The target is a DUF2334 domain-containing protein from Actinomycetota.

Target sequence: MTTVAADRVAVTLHDITPSSFGRIALVRDWLDDLGVERATLLVVPASDLHPLQDHSEPLVAWLEERRARGDVIAQQGLRNRCDRRPSRLGRARGGMLGIDPAAEFAYLSPSETSRAVEAGWRILRLAGLEPSGFVAPGYAYTQALHAVLSRRFAWWAGSQRLYGPGSPADGTPLAAPVELGARPAHRCGLLNALRRHRSEPQAGELLRLDLRTGGLDARRDVVAVEQLLGVRHRTAVTLDELELSARPSAA

Starting nanobody, numbered sequentially along the chain: QVQLQESGGGLEQAGDSLRLSCAASGLISSNSATGWFRQAPGKEREFVAYINTNRGYTYYTNSVKGRFTISRDNAKNTVYLQMNSLKPEDTAVYYCARRERNRYGFFSESFLYWGQGTQVTVSS

In silico complex, binder last:
Amino acid sequence: MTTVAADRVAVTLHDITPSSFGRIALVRDWLDDLGVERATLLVVPASDLHPLQDHSEPLVAWLEERRARGDVIAQQGLRNRCDRRPSRLGRARGGMLGIDPAAEFAYLSPSETSRAVEAGWRILRLAGLEPSGFVAPGYAYTQALHAVLSRRFAWWAGSQRLYGPGSPADGTPLAAPVELGARPAHRCGLLNALRRHRSEPQAGELLRLDLRTGGLDARRDVVAVEQLLGVRHRTAVTLDELELSARPSAA
Amino acid sequence: QVQLQESGGGLEQAGDSLRLSCAASGLISSNSATGWFRQAPGKEREFVAYINTNRGYTYYTNSVKGRFTISRDNAKNTVYLQMNSLKPEDTAVYYCARRERNRYGFFSESFLYWGQGTQVTVSS
Repeated sequence: MTTVAADRVAVTLHDITPSSFGRIALVRDWLDDLGVERATLLVVPASDLHPLQDHSEPLVAWLEERRARGDVIAQQGLRNRCDRRPSRLGRARGGMLGIDPAAEFAYLSPSETSRAVEAGWRILRLAGLEPSGFVAPGYAYTQALHAVLSRRFAWWAGSQRLYGPGSPADGTPLAAPVELGARPAHRCGLLNALRRHRSEPQAGELLRLDLRTGGLDARRDVVAVEQLLGVRHRTAVTLDELELSARPSAA
Repeated sequence: QVQLQESGGGLEQAGDSLRLSCAASGLISSNSATGWFRQAPGKEREFVAYINTNRGYTYYTNSVKGRFTISRDNAKNTVYLQMNSLKPEDTAVYYCARRERNRYGFFSESFLYWGQGTQVTVSS
């Protein structure tokens, strides 16, 4: 009586901005050729000084086309960088703005957090994109961020948890992603994922793959992704499609 | 089979401009992209610029951003590279190439068809 669950892959493209668009579009075409029919696209609403309010740009048109074909749009932070003032010990250095995206929300008050999330959401809505979910830069969440996101988004994702309004406070367990472009240690994760998936079928397995354009500069990593995705057929899913609430083992 | 022919190379002084052309003939594959590569003496061929056929999306290596512009004329199956503010470091043989399907990257191995190359020399 047990149904066989299909193997799944959740590919998430990070750091989508006007400046990264050309390379992101190339990566997305490549993923189409590898059979990734649906992906989650993380758009940074106010990167640099070029907000998405100019609707004549090819990025917005491209995002609309991808959404029509089944991709989903989610908000990635606001600027994908930290604007924090240095601590007293750090002020002599003149500020290190934009160095660590994971700190974008770490030093914000609850009201500053709310304003940043709402600003990004409004920018994307005015561009006609209407994000269904949110991902914090570096998967770095604060209590204030969780509270604000629960009022705005259908989901938001951490590295090992999926959250949403009405879900458990700790979120629903989620497979850790294989991340490319974040840190050098992620190459070990790619190689381990490749070894695990080469010849052993695993019913219902979810492979998460996080791609940043910088993570595909090495030929070895590109080939490894192609092998990983080409060895076994997986149903491509978006983060929207993942189950938000932990269902208890009631039966 | 696609055949590619570069033209427009020459000798220029630093600060000058030059426009390269890449004309394609034969069977033109769908969903293709054209890249420009260059090879200086004694060095490996390196990526310069990329444009896809259908949407015109472009990408540039960092050393040429803001100085070079890639464009296309699909009716003539021709891709152009406008090179402004030339530097001596731009001296190389420039090749156009079309991308092999189902491959990602700006590595020469990802491109199936290549032109013969055109020499660009920039003097101080």

All structures and outcomes described here come from computational prediction, and none has been measured.

## Step 1: Position 107

Replacing the nanobody's Phe107 with Tyr in CDR3 lowers predicted affinity. Neither version can be placed reliably on the target, so contacts offer no explanation. The starting design remains the parent sequence.

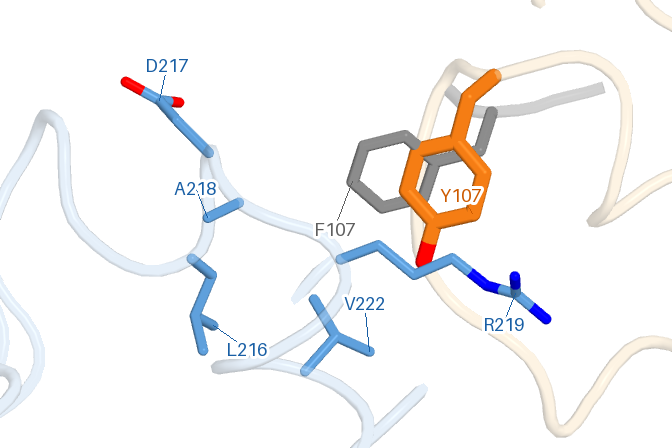
Phe107 to Tyr near target Leu216 to Arg219 and Val222, with the old side chain gray, the new one orange and target residues blue. Only one of the repeated predictions is pictured each time, with dashes for its possible hydrogen bonds; the discussion ignores those that don't recur across predictions.

## Step 2: Position 102

With Asn102 to Gly in CDR3, the nanobody is expected to be a stronger binder. A defined pose emerges, in which the Gly102 backbone hydrogen bonds to target Asp33. Losing the side chain may let the loop bend or approach more closely. This variant becomes the parent sequence.

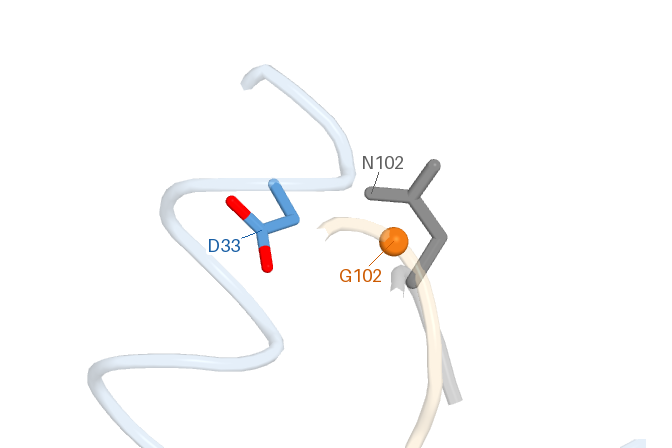
Asn102 to Gly, with target Asp33.

## Step 3: Positions 57 and 101

Tyr57 to Asn in CDR2 and Arg101 to Leu in CDR3 together give much lower predicted affinity. In the parent sequence, Tyr57 rests against target Phe21, Ala25 and Trp62, and Arg101 forms a salt bridge with target Asp33. The variant lacks both the ring and the charge, and its pose is uncertain. The two effects cannot be separated, and neither replacement is kept.

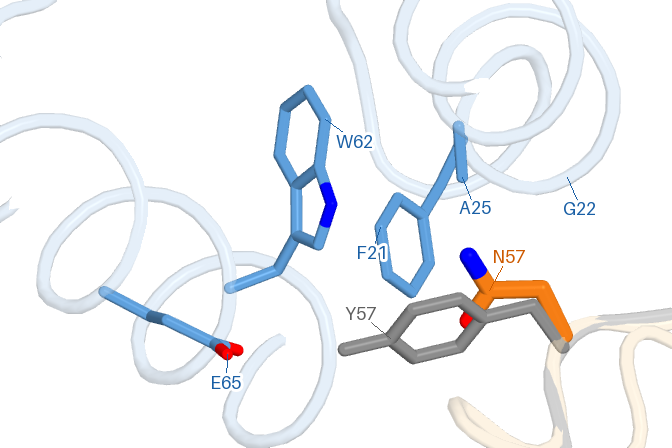
Tyr57 to Asn, overlaid on the earlier pose, with target Phe21, Gly22, Ala25, Trp62 and Glu65.

## Step 4: Position 104

Tyr104 to Ile in CDR3 is expected to give a weaker binder. The tyrosine lies against a hydrophobic patch formed by target Leu26, Val27, Trp30, Leu216 and Val222, whereas the variant has no dependable pose. A shorter, branched side chain probably covers this patch less well than a ring. Tyr104 stays.

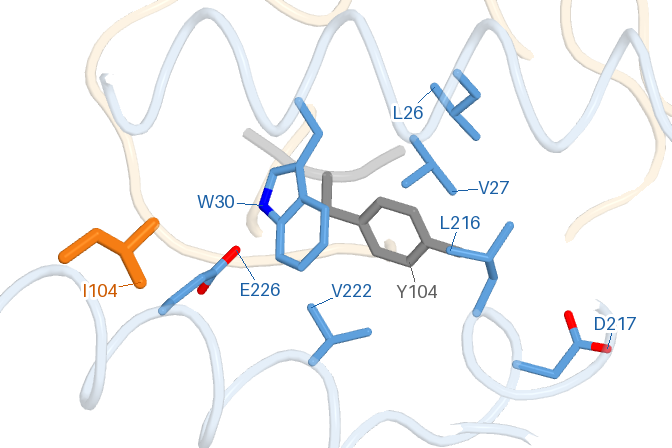
Tyr104 to Ile, overlaid on the earlier pose, with target residues including Leu26, Val27, Trp30, Leu216 and Val222.

## Step 5: Position 52

Predicted affinity is much higher after Asn52 to Asp in CDR2. Asn52 hydrogen bonds to target Asp29, while Asp52 instead contacts target Leu26. Nanobody Arg55 also loses a salt bridge to target Glu65, and nanobody Phe106 loses contact with Leu26. These changes do not account for the gain, but Asp52 joins Gly102 in the parent sequence.

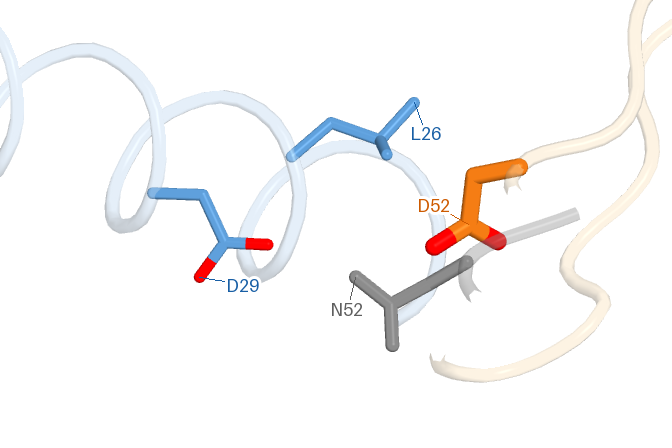
Asn52 to Asp, with target Leu26 and Asp29.

## Step 6: Position 104

Tyr104 to Phe yields what is expected to be a much weaker binder. In the current parent sequence, the tyrosine both covers the hydrophobic patch and hydrogen bonds to target Arg23. Phenylalanine keeps the packing and gains a backbone hydrogen bond to target Glu226, but loses the bond to Arg23. This points to a role for the hydroxyl, and Tyr104 is retained.

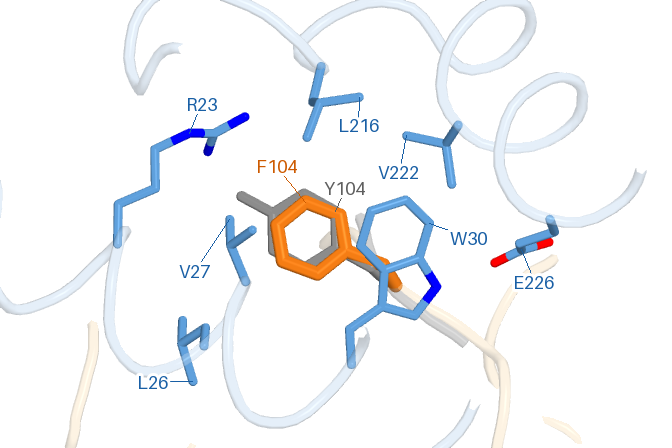
Tyr104 to Phe, with target residues including Arg23, Leu26, Trp30 and Glu226.

## Step 7: Positions 50 and 57

Tyr50 to Phe and Tyr57 to Phe, both in CDR2, raise predicted affinity. Nanobody residue 50 contacts target Leu26 before and after. Tyr57 by now only grazes target Gly22, whereas Phe57 lies against target Gly22, Arg23 and Leu26. Removing the hydroxyls may let the rings sit closer to this helix, although the step cannot apportion the gain. Both replacements enter the parent sequence.

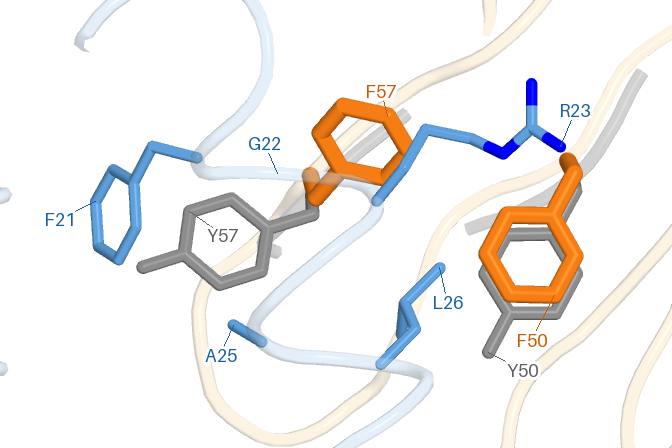
Tyr50 to Phe and Tyr57 to Phe, with target Phe21, Gly22, Arg23, Ala25 and Leu26.

## Step 8: Position 104

Tyr104 to Phe, made in the updated parent sequence, lowers predicted affinity. The ring still covers the hydrophobic patch, and its backbone again bonds to target Glu226. It touches target Arg23 but cannot hydrogen bond to it, and nanobody Phe106 loses contact with that arginine. The hydroxyl again appears useful, so the replacement is dropped.

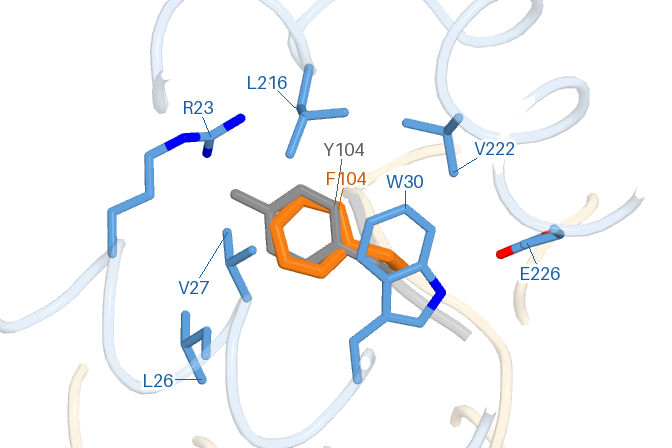
Tyr104 to Phe, with target residues including Arg23, Val27, Trp30 and Glu226.

## Step 9: Position 52

The reversal Asp52 to Asn is expected to make a weaker binder. Both residues contact target Leu26, and asparagine removes a close pairing of like charges with target Asp29. Nanobody Arg55 regains its salt bridge to target Glu65 and gives up contact with target Ala25, which nanobody Phe57 now touches. The result agrees with step 5, though the contacts still leave it unexplained. Asp52 stays.

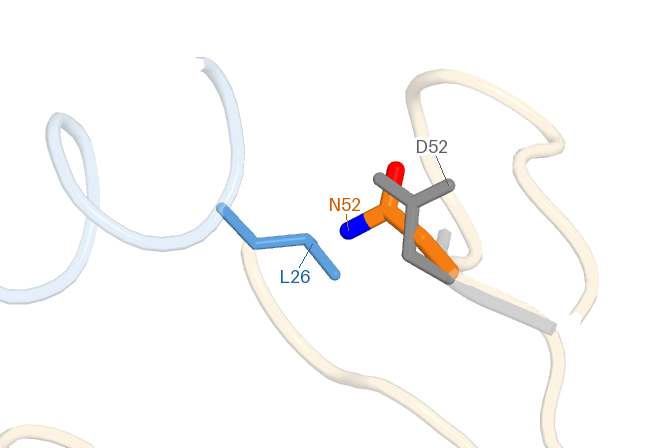
Asp52 to Asn, with target Leu26.

## Step 10: Position 104

For Tyr104 to Trp, predicted affinity is lower. The larger ring covers the same patch, touches target Arg23 and hydrogen bonds to the backbone of target Leu216. As with phenylalanine, however, the hydrogen bond to Arg23 disappears, along with the contact between nanobody Phe106 and Arg23. Extra bulk apparently does not compensate, and the parent sequence is unchanged.

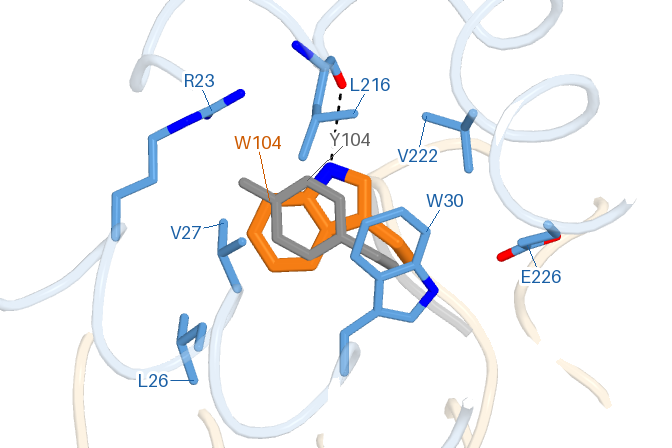
Tyr104 to Trp, with target residues including Arg23, Trp30, Leu216 and Val222.

## Step 11: Position 103

A weaker binder is expected from Arg103 to Glu in CDR3. The arginine forms a salt bridge with target Glu226, while glutamate finds no consistent partner and is probably repelled there. Nanobody Arg101 also loses its salt bridge to target Asp33, and nanobody Asp52 leaves target Leu26. Nanobody Tyr104 gains contacts with target Asp29 and Asp33, including a hydrogen bond to the latter, which suggests a shifted loop. Arg103 is kept.

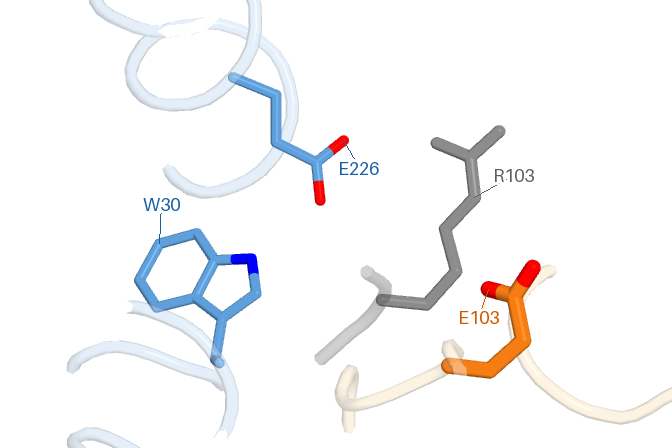
Arg103 to Glu, with target Trp30 and Glu226.

## Step 12: Positions 50 and 52

Combining Phe50 to Tyr with Asp52 to Asn gives much lower predicted affinity. Both positions still contact target Leu26. Nanobody Arg55 leaves target Ala25 and pairs with target Glu65, which brings it near the like charges of target Arg66 and Arg69. Nanobody Phe106 also loses contact with target Arg23. The drop exceeds that for Asp52 to Asn alone, suggesting that phenylalanine suits position 50 better. Neither replacement is carried forward.

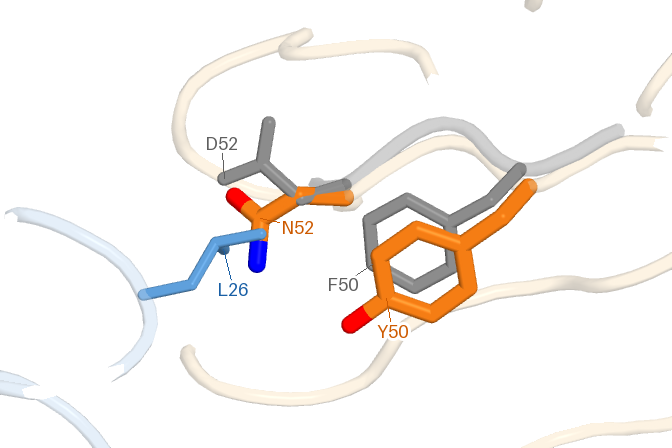
Phe50 to Tyr and Asp52 to Asn, with target Leu26.

## Step 13: Position 55

After Arg55 to Asp in CDR2, the nanobody is expected to be a much weaker binder. Arg55 lies against target Ala25 and forms a salt bridge with target Asp29, whereas the variant cannot be positioned with certainty. The charge reversal probably turns attraction into repulsion at a site where nanobody Asp52 is already close to Asp29. Arg55 remains.

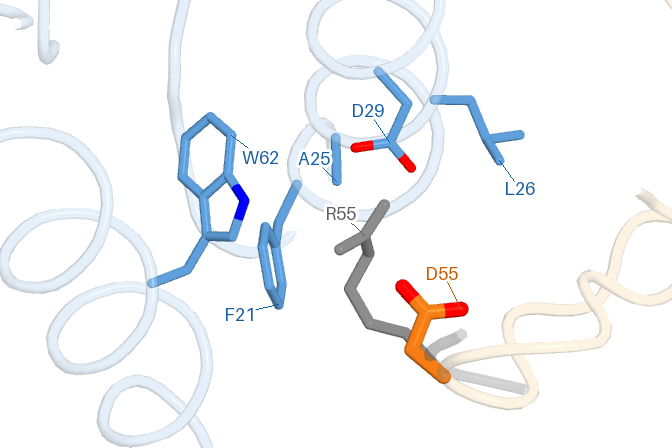
Arg55 to Asp, overlaid on the earlier pose, with target Phe21, Ala25, Leu26, Asp29 and Trp62.

## Step 14: Position 107

Phe107 to Val lowers predicted affinity. The phenylalanine spans target Asp217, Ala218, Arg219 and Val222, while valine reaches only Arg219. A new hydrogen bond from nanobody Asn31 to target Asp33 apparently does not offset the lost coverage. Phe107 is retained.

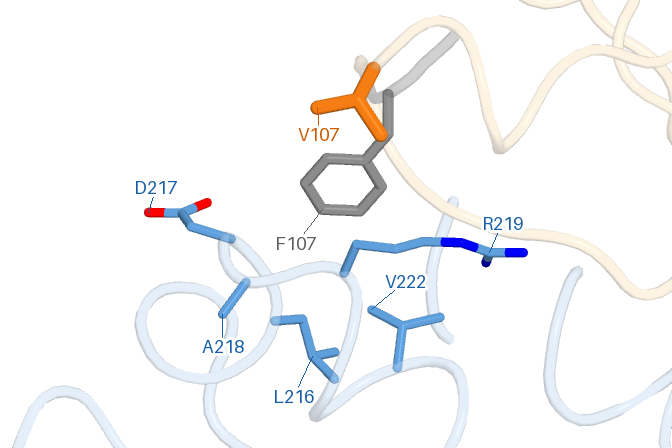
Phe107 to Val, with target Leu216 to Arg219 and Val222.

## Final design and target preferences

The best design is the parent sequence from step 7, carrying Tyr50 to Phe, Asn52 to Asp, Tyr57 to Phe and Asn102 to Gly. Its predicted affinity is much higher than that of the starting nanobody, and its interface is modelled with confidence.

Final sequence: QVQLQESGGGLEQAGDSLRLSCAASGLISSNSATGWFRQAPGKEREFVAFIDTNRGFTYYTNSVKGRFTISRDNAKNTVYLQMNSLKPEDTAVYYCARRERGRYGFFSESFLYWGQGTQVTVSS

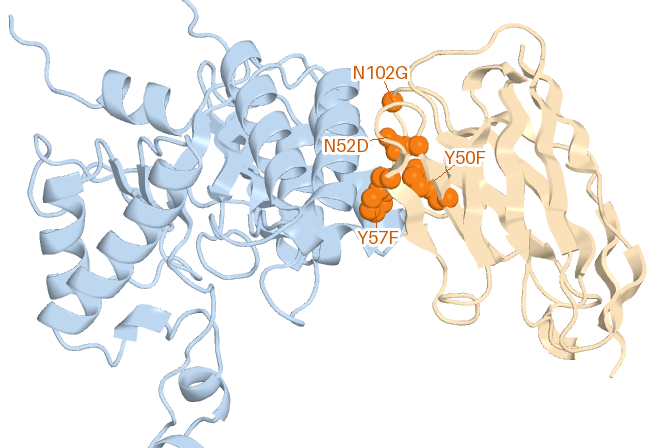
The final complex, with the target pale blue, the nanobody pale orange and side chains that differ from the start as orange spheres.

The predictions favor aromatic coverage of the target's largely helical surface. Tyrosine at nanobody position 104 both covers target Leu26, Val27, Trp30, Leu216 and Val222 and hydrogen bonds to target Arg23. Phenylalanines at nanobody positions 50 and 57 suit the area around target Leu26, and another at 107 covers the edge near target Arg219.

Around this core, the predictions favor arginines facing the target's acids: nanobody Arg55 with Asp29, Arg103 with Glu226 and, though never varied alone, Arg101 with Asp33. They also prefer glycine at nanobody position 102 and aspartate at 52, despite the nearby like charge. Nanobody Phe106 and Glu109 contact target Arg23 and Arg219, respectively, but are untested.

On these predictions, the nanobody changes to avoid are acidic residues at 55 or 103, asparagine at 52, a small side chain at 107, and isoleucine, phenylalanine or tryptophan at 104.